# A nanobody against TsaB, mutation by mutation

The starting design is a 112-residue nanobody modelled against TsaB, a subunit of the tRNA threonylcarbamoyltransferase complex, from unclassified Saccharibacteria. It sits across a target helix and reaches toward the target's N-terminal strand. All structures and outcomes are computational: effects on binding are predicted by scoring modelled interfaces, not measured.

Target: MIVLLDTSTPVCRLFFNEDDWQYANEWEAHRELAKGLLAYLQSQLTAQGKTLKDITGLVAYRGPGSFTGLRIGISVLNSLAYAAQVPIVGETGDDWRAKGIARLARGENDEIVLPEYGGEANITTPRK

Starting design: EVQLVESGGGLVQAGGSLRLSCVASGIISSINSMAWYRQPPGNERDWVATIIGTRLEYADSVKGRFTVSRDNAKNTLYLQMNSLEPEDTATYYCWDVNRGIWGQGTLVTVSS

A model of the two together, with the target as the first chain:
Amino acid sequence: MIVLLDTSTPVCRLFFNEDDWQYANEWEAHRELAKGLLAYLQSQLTAQGKTLKDITGLVAYRGPGSFTGLRIGISVLNSLAYAAQVPIVGETGDDWRAKGIARLARGENDEIVLPEYGGEANITTPRK
Amino acid sequence: EVQLVESGGGLVQAGGSLRLSCVASGIISSINSMAWYRQPPGNERDWVATIIGTRLEYADSVKGRFTVSRDNAKNTLYLQMNSLEPEDTATYYCWDVNRGIWGQGTLVTVSS
């Protein structure tokens, strides 16, 4: 199954492609996001009769939104992608879920997803 | 367990047409997120086409010649291939994107 995650707000939104990614599984994570996200994902997979071994691909929302929330969610998904040897893509915009699934279907893999930087900030953009 | 079986491959002359089928069997509710790939002799698998819900995408090399469709009642994915060229010679595979499973493939040979 493909898992899609948006951690751009204090409410963590988790989607599964098996239900057309239309219905969010919402968690009021707030400050608990870093400590609880993997356990939350495992609990939602268990509710579907699945485990982490059933993940075949990952889609991460890159922003805009809470920089801290995005970094936590994206880091957890990047770690899962590496450990499970599954593709991961990062997307933006209102259609980020559909775009992400289409990229996975084309065999694309970002390998490591990074948060979307919101406009021009004081932070120097990496060249590579 | 879900299994994918491709059929409809064969030998065809350039300019000809073929229709490939991919039948999904086992305990399955839908084939909503599916793709076609092809592997030319001695080469890597290349993406050909995708159907995700109502969203259709094609590789540039097949646009206007190939059409994907799905019959959910029969759990069958189709690839209509028109105006075939020798470069279309390959083993064609269907892929269930969500389940991460491949079919066994069907060989298409396009002679000049």
């Amino acid at each position: 199954m493909i898992v899609l995650l948006d951690t751009s707000t204090p409410v963590c939104r988790l989607f599964f492609n098996e239900d057309d990614w239309q219905y969010a599984n919402e968690w009021e994570a707030h400050r608990e996001l870093a400590k609880g996200l993997l356990a939350y994902l495992q609990s939602q997979l268990t509710a579907q009769g699945k485990t982490l071994k059933d993940i075949t691909g990952l889609v991460a929302y890159r922003g805009p939104g809470s920089f801290t929330g995005l970094r936590i969610g994206i880091s957890v998904l990047n770690s899962l992608a590496y450990a499970a040897q599954v593709p991961i893509v990062g997307e933006t915009g209102d259609d980020w879920r559909a775009k992400g699934i289409a990229r996975l279907a084309r065999g694309e893999n970002d390998e490591i997803v990074l948060p979307e930087y919101g406009g021009e900030a004081n932070i120097t953009t990496p060249r590579k | 367990e879900v299994q994918l079986v491709e059929s409809g491959g064969g030998l065809v002359q350039a300019g000809g047409s073929l229709r490939l089928s991919c039948v999904a069997s086992g305990i399955i509710s839908s084939i909503n997120s599916m793709a076609w790939y092809r592997q030319p002799p001695g080469n890597e698998r290349d993406w050909v086409a995708t159907i995700i819900g109502t969203r259709l995408e094609y590789a540039d090399s097949v646009k206007g010649r190939f059409t994907v469709s799905r019959d959910n009642a029969k759990n069958t994915l189709y690839l209509q291939m028109n105006s075939l060229e020798p470069e279309d010679t390959a083993t064609y595979y269907c892929w269930d994107v969500n389940r991460g499973i491949w079919g066994q493939g069907t060989l298409v040979t396009v002679s000049s």

Numbering is sequential along each chain, without an antibody scheme. The binder's Thr50, Trp95 and Val97 surround target Ala105, while Ile52 lies against target Trp21, Ile101 and Ala102. Target Arg106 meets binder Trp47 and forms a salt bridge with Glu57, and framework Tyr37 hydrogen-bonds to the nearby target backbone.

In CDR1, Asn32 and Ser33 hydrogen-bond to target Asp20 and Asn17, respectively. In CDR3, Asn98 pairs with the backbone of target Met1, and Arg99 forms a salt bridge with target Glu18.

Each candidate carries one binder mutation and is compared with the incumbent, the best design so far.

## 1. Val97 to leucine

With leucine in place of Val97, the candidate ranks far lower than the starting design. Valine rests against target Ala105, whereas the leucine variant cannot be placed reliably, leaving no contacts to explain the drop.

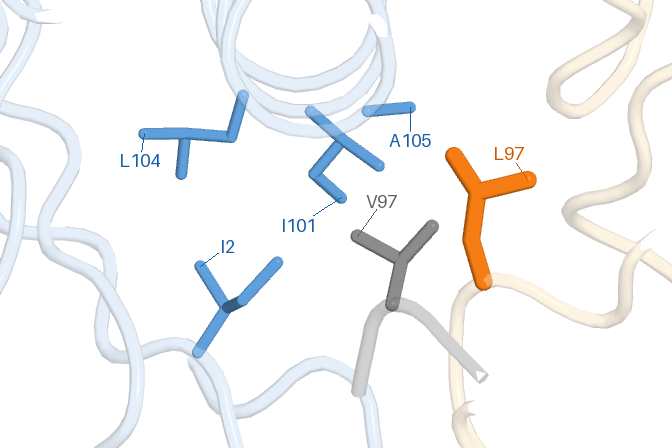
Leucine (orange) in place of Val97 (gray), with target Ile2, Ile101, Leu104 and Ala105 in blue. Only one of the repeated predictions is pictured each time, with dashes for its possible hydrogen bonds; only those that persist from model to model count as bonds in the text.

## 2. Glu57 to alanine

Alanine in place of Glu57 sends computed binding sharply down. A methyl group cannot maintain this CDR2 salt bridge to target Arg106, and the binding arrangement becomes uncertain.

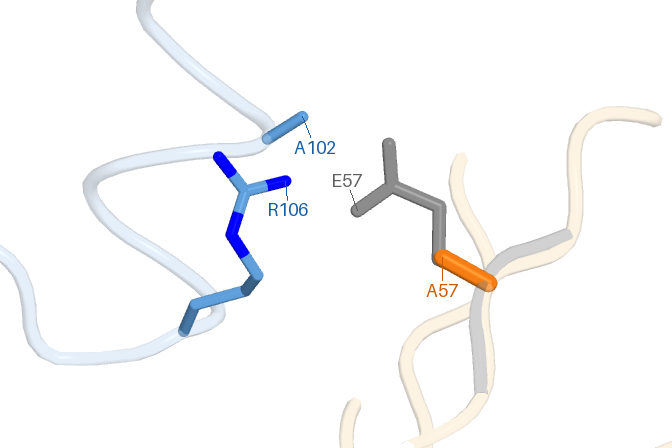
Alanine in place of Glu57, overlaid on the incumbent's pose near target Ala102 and Arg106.

## 3. Glu57 to valine

Valine in place of Glu57 scores far below the incumbent. It offers more nonpolar surface than alanine but still no charge to pair with target Arg106, and no dependable complex emerges.

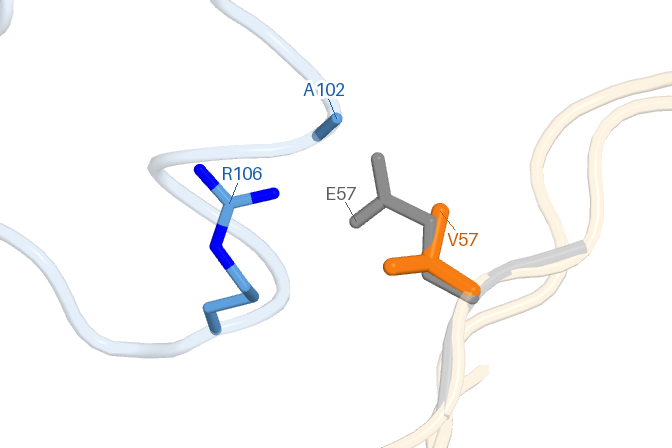
Valine in place of Glu57, overlaid on the incumbent's pose beside target Ala102 and Arg106.

## 4. Ala35 to valine

Valine in place of Ala35 is strongly disfavored by the calculation. The CDR1 alanine only grazes target Ala105, and the variant has no convincing placement. There may be no room for two more methyl groups.

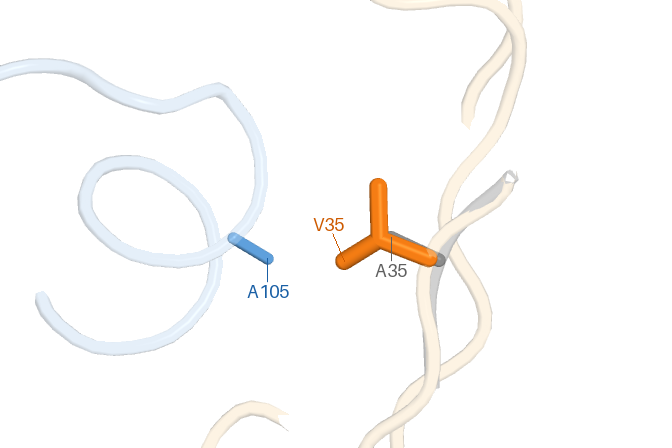
Valine in place of Ala35, superimposed on the incumbent's pose by target Ala105.

## 5. Thr50 to asparagine

With asparagine in place of Thr50, the candidate ranks higher and becomes the incumbent. Both side chains sit against target Ala105 from CDR2, and binder Asn32 now also meets target Trp21. Trading a branched threonine for a flat amide may let the binder settle differently, though the local contact does not explain the gain.

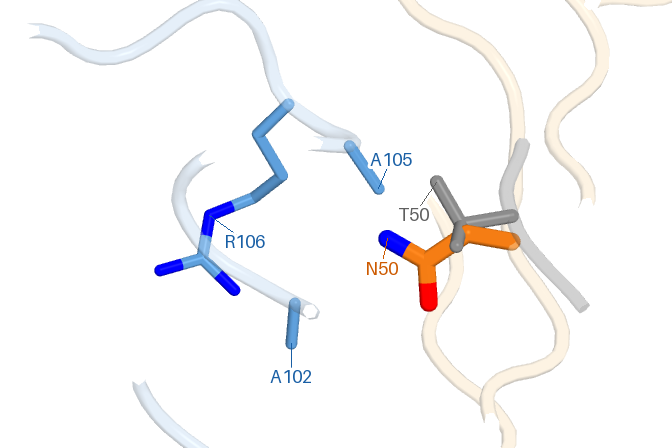
Asparagine in place of Thr50, with target Ala102, Ala105 and Arg106.

## 6. Ile52 to serine

With serine in place of Ile52, predicted binding is weaker. The CDR2 isoleucine covers target Trp21, Ile101 and Ala102, while small, polar serine merely brushes the last two. Losing that hydrophobic cover probably outweighs new hydrogen bonds from CDR3 to target Thr56 and Asn17.

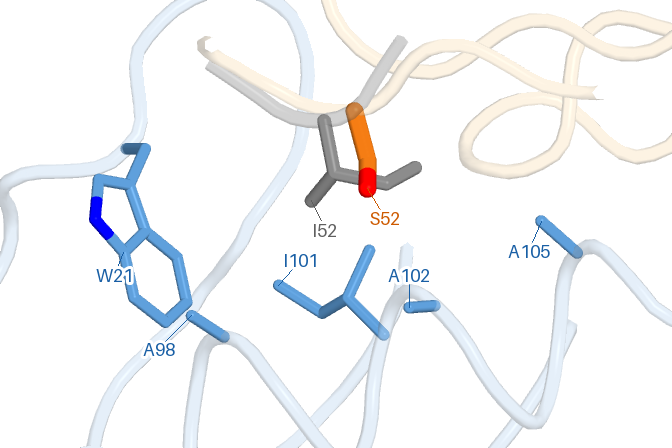
Serine in place of Ile52, facing target Trp21, Ile101 and Ala102.

## 7. Ile52 to leucine

Leucine in place of Ile52 ranks about level, so isoleucine stays. Leucine keeps target Ile101 and Ala102 and trades Trp21 for Ala105. Binder Asn32 also leaves Trp21, while Asn98 gains a hydrogen bond to target Asn17. Set beside serine, this suggests that nonpolar bulk matters more than exact shape here.

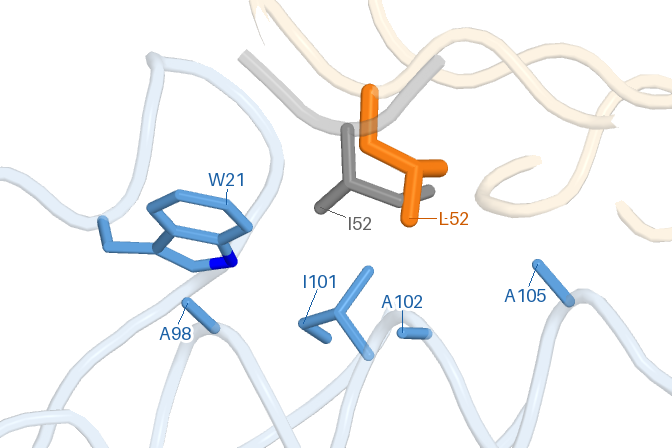
Leucine in place of Ile52, among target Trp21, Ile101, Ala102 and Ala105.

## 8. Glu57 to phenylalanine

Phenylalanine in place of Glu57 ranks much lower. An aromatic ring can stack against arginine, but here it apparently cannot replace the salt bridge to target Arg106, and the model finds no trustworthy fit.

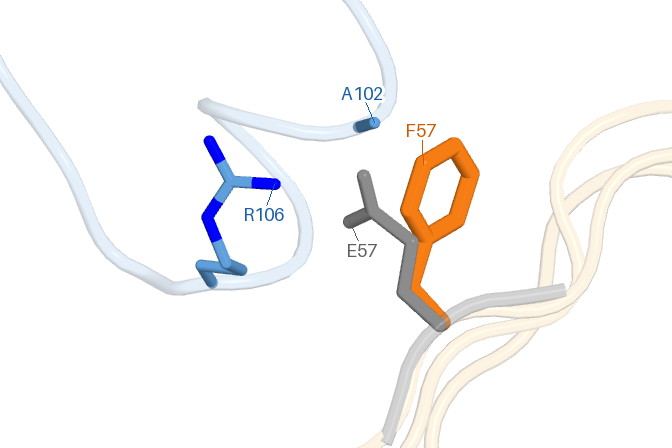
Phenylalanine in place of Glu57, overlaid on the incumbent's pose near target Ala102 and Arg106.

## 9. Val97 to methionine

With methionine in place of Val97, computed binding goes down steeply. In the incumbent, valine nestles against target Ile2, Leu104 and Ala105. Methionine keeps all three and adds target Ile101 and a backbone hydrogen bond to Thr56, although binder Asn32 loses target Trp21. The contacts do not account for so large a drop; confining a long, flexible side chain may be costly.

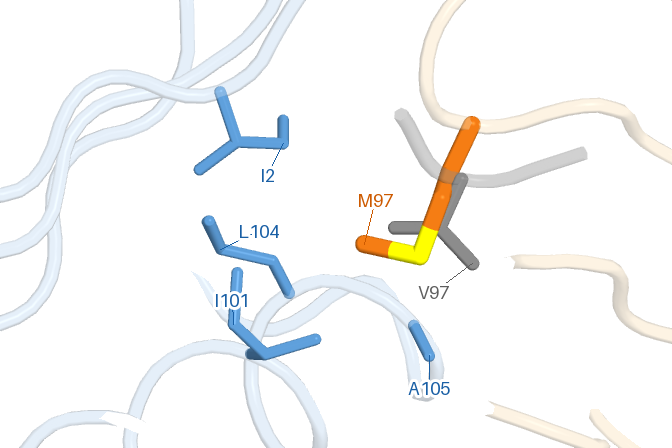
Methionine in place of Val97, with target Ile2, Ile101, Leu104 and Ala105.

## 10. Arg99 to glutamine

Glutamine in place of Arg99 leaves predicted binding essentially unchanged and is not kept. Salt bridges to target Glu18 and Asp19 give way to a glancing contact with target Thr56. Binder Asn32 swaps target Trp21 for a hydrogen bond to Asp20, and binder Asn98 no longer packs against Glu18. The salt bridges may contribute little, or the new bond may offset their loss.

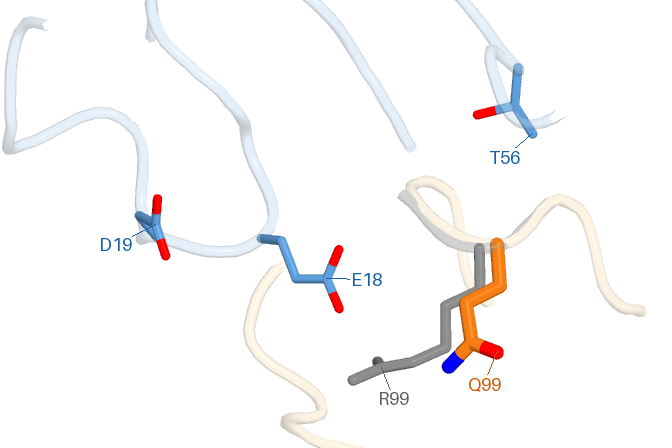
Glutamine in place of Arg99, near target Glu18, Asp19 and Thr56.

## 11. Glu57 to glycine

Glycine in place of Glu57 scores far below the incumbent. The side chain that pairs with target Arg106 is gone, as is any reliable placement. Four uncharged replacements of differing size fare alike, which points to the negative charge as the key feature.

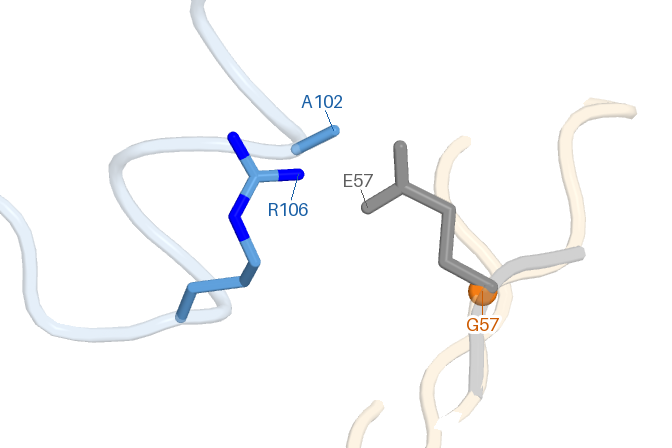
Glycine in place of Glu57, superimposed on the incumbent's pose with target Ala102 and Arg106.

## 12. Gly100 to isoleucine

Isoleucine in place of Gly100 is heavily disfavored by the calculation. The CDR3 glycine just skims target Thr56, and the variant's position on the target is unresolved. A side chain that branches close to the backbone may prevent a loop shape that glycine allows.

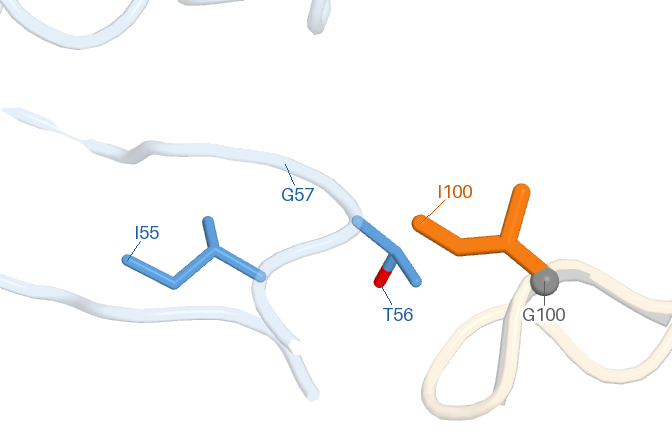
Isoleucine in place of Gly100, overlaid on the incumbent's pose by target Ile55, Thr56 and Gly57.

## 13. Asn98 to tyrosine

Tyrosine in place of Asn98 ranks lower. The residue's backbone still bonds to target Met1 and Thr56, and the ring lies against Asn17 and Glu18, but asparagine's hydrogen bond to the Glu18 backbone disappears. Binder Asn32 and Ile52 also lose target Trp21. A compact amide seems better suited to this polar spot.

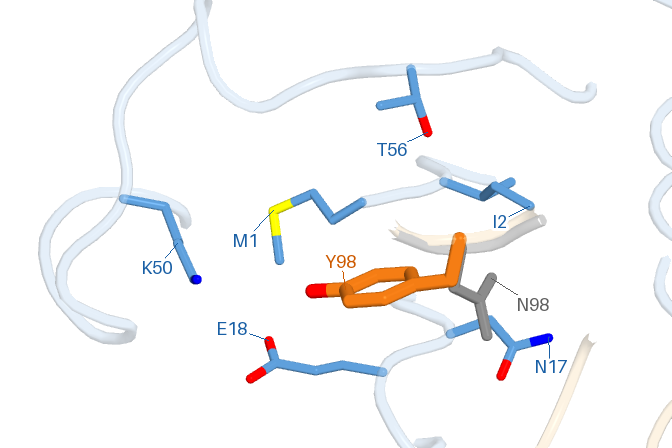
Tyrosine in place of Asn98, among target Met1, Asn17, Glu18 and Thr56.

## 14. Gly100 to arginine

With arginine in place of Gly100, predicted binding is weaker. Where glycine hardly reaches target Thr56, arginine presses against both Thr56 and Pro87, and binder Asn98 gains a hydrogen bond to target Asn17. However, binder Asn32 and Ile52 part from target Trp21, so the added side chain may disturb the loop or the binder's seating.

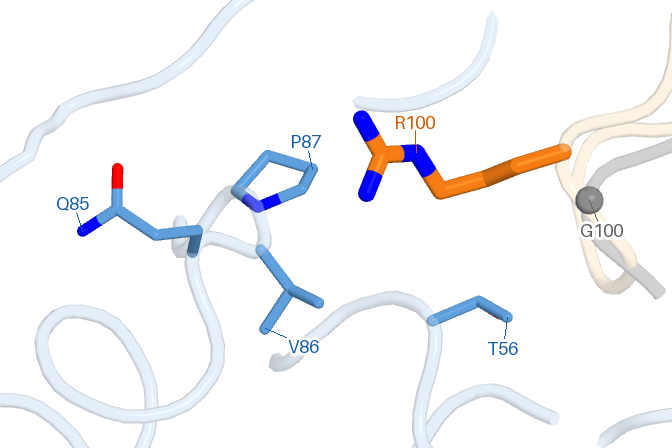
Arginine in place of Gly100, beside target Thr56, Gln85, Val86 and Pro87.

## 15. Ser30 to asparagine

Asparagine in place of Ser30 scores on a par with the incumbent, which stays. A faint CDR1 contact with target Asp19 gives way to a hydrogen bond to the Glu18 backbone, while binder Asn98 loses its packing against Glu18. The two changes may cancel.

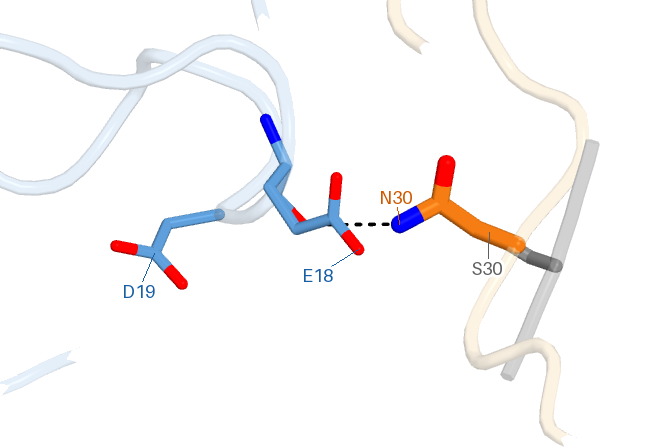
Asparagine in place of Ser30, next to target Glu18 and Asp19.

## 16. Ser33 to asparagine

Asparagine in place of Ser33 makes predicted binding much weaker. The incumbent's serine lightly touches target Trp21 and Ile101. Asparagine leans more firmly on Ile101, and the binder's Val97 backbone bonds to target Thr56, but binder Asn32 and Ile52 both lose Trp21. The larger polar group may crowd this hydrophobic patch.

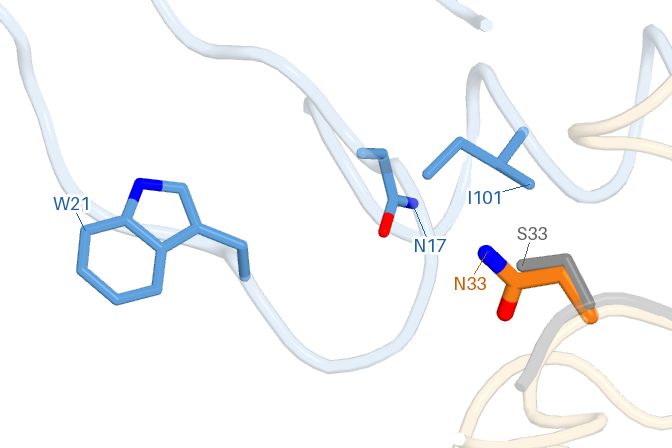
Asparagine in place of Ser33, with target Asn17, Trp21 and Ile101.

## 17. Val97 to threonine

Threonine in place of Val97 ranks far lower. Valine's contacts with target Ile2, Leu104 and Ala105 are all nonpolar, and the variant yields no credible complex. Since threonine has nearly the same shape, its hydroxyl is the likely problem.

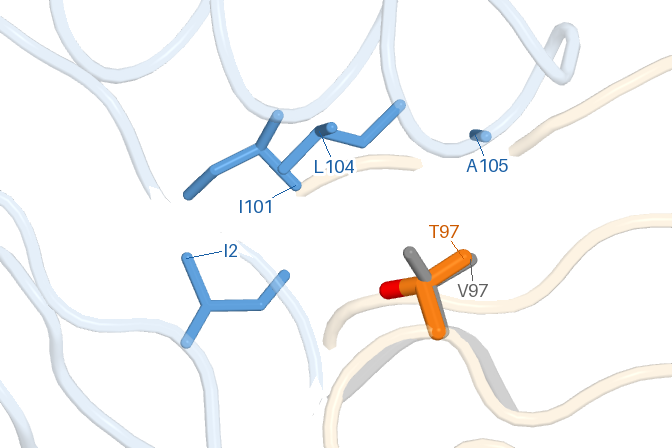
Threonine in place of Val97, overlaid on the incumbent's pose among target Ile2, Ile101, Leu104 and Ala105.

## 18. Val97 to leucine

Leucine in place of Val97 scores above the incumbent and is carried forward. It keeps target Ile2 and Ala105, gives up Leu104, and adds a backbone hydrogen bond to Thr56. Binder Glu57 gains packing against target Arg106, and binder Asn98 bonds to target Asn17. Meanwhile, binder Asn32 and Ile52 lose target Trp21, and Ile52 also leaves Ala102.

This sequence differs from candidate 1 only by Asn50, so leucine's computed effect depends on that position. Both residues touch target Ala105, and asparagine may permit a seating that accommodates leucine.

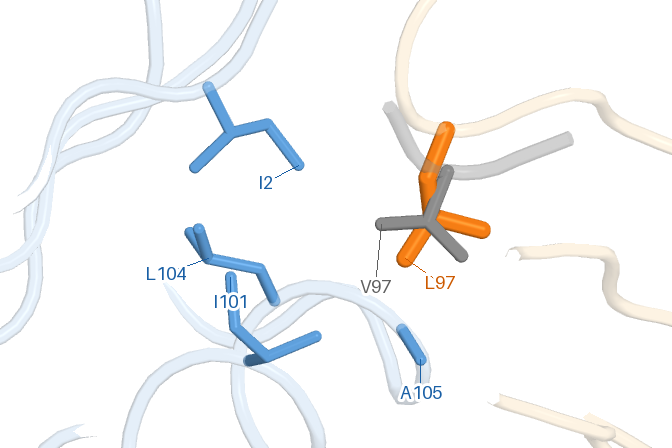
Leucine in place of Val97, with target Ile2, Ile101, Leu104 and Ala105.

## The final design

The best design is candidate 18, with asparagine in place of Thr50 and leucine in place of Val97. It ranks far higher than the start, and its interface is predicted with confidence.

Final design: EVQLVESGGGLVQAGGSLRLSCVASGIISSINSMAWYRQPPGNERDWVANIIGTRLEYADSVKGRFTVSRDNAKNTLYLQMNSLEPEDTATYYCWDLNRGIWGQGTLVTVSS

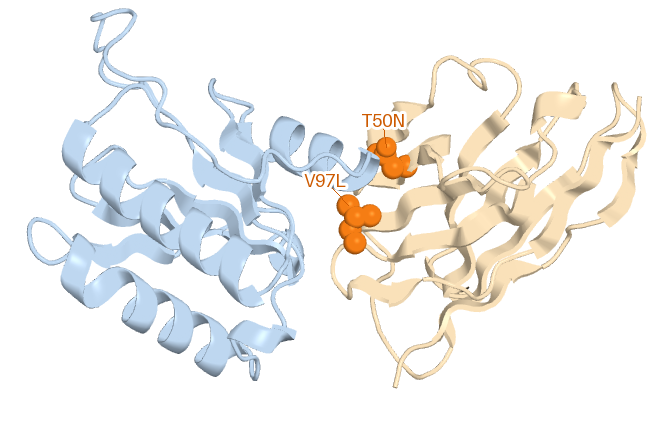
The whole final complex, with the target pale blue, the binder pale orange, and the Asn50 and Leu97 side chains as orange spheres.

## What this target wants from a binder

The predictions favor a close fit around target Ala105, supplied by binder Asn50, Trp95 and a branched, nonpolar residue at 97. Leucine is preferred there alongside Asn50, and valine alongside Thr50. They also favor a negative charge at binder position 57 for target Arg106, with binder Trp47 and Tyr37 making contacts nearby.

Binder position 52 does best with isoleucine or leucine over target Ile101, and position 98 with a compact asparagine that hydrogen-bonds around target Met1, Asn17 and Thr56. Positions 30 and 99 tolerate the polar substitutions tried, and packing against target Trp21 appears dispensable.

The calculations argue against removing the charge at 57, putting serine at 52, using threonine or methionine at 97, or adding bulk at Ser33, Ala35, Asn98 or Gly100, even where the larger side chain touches more of the target.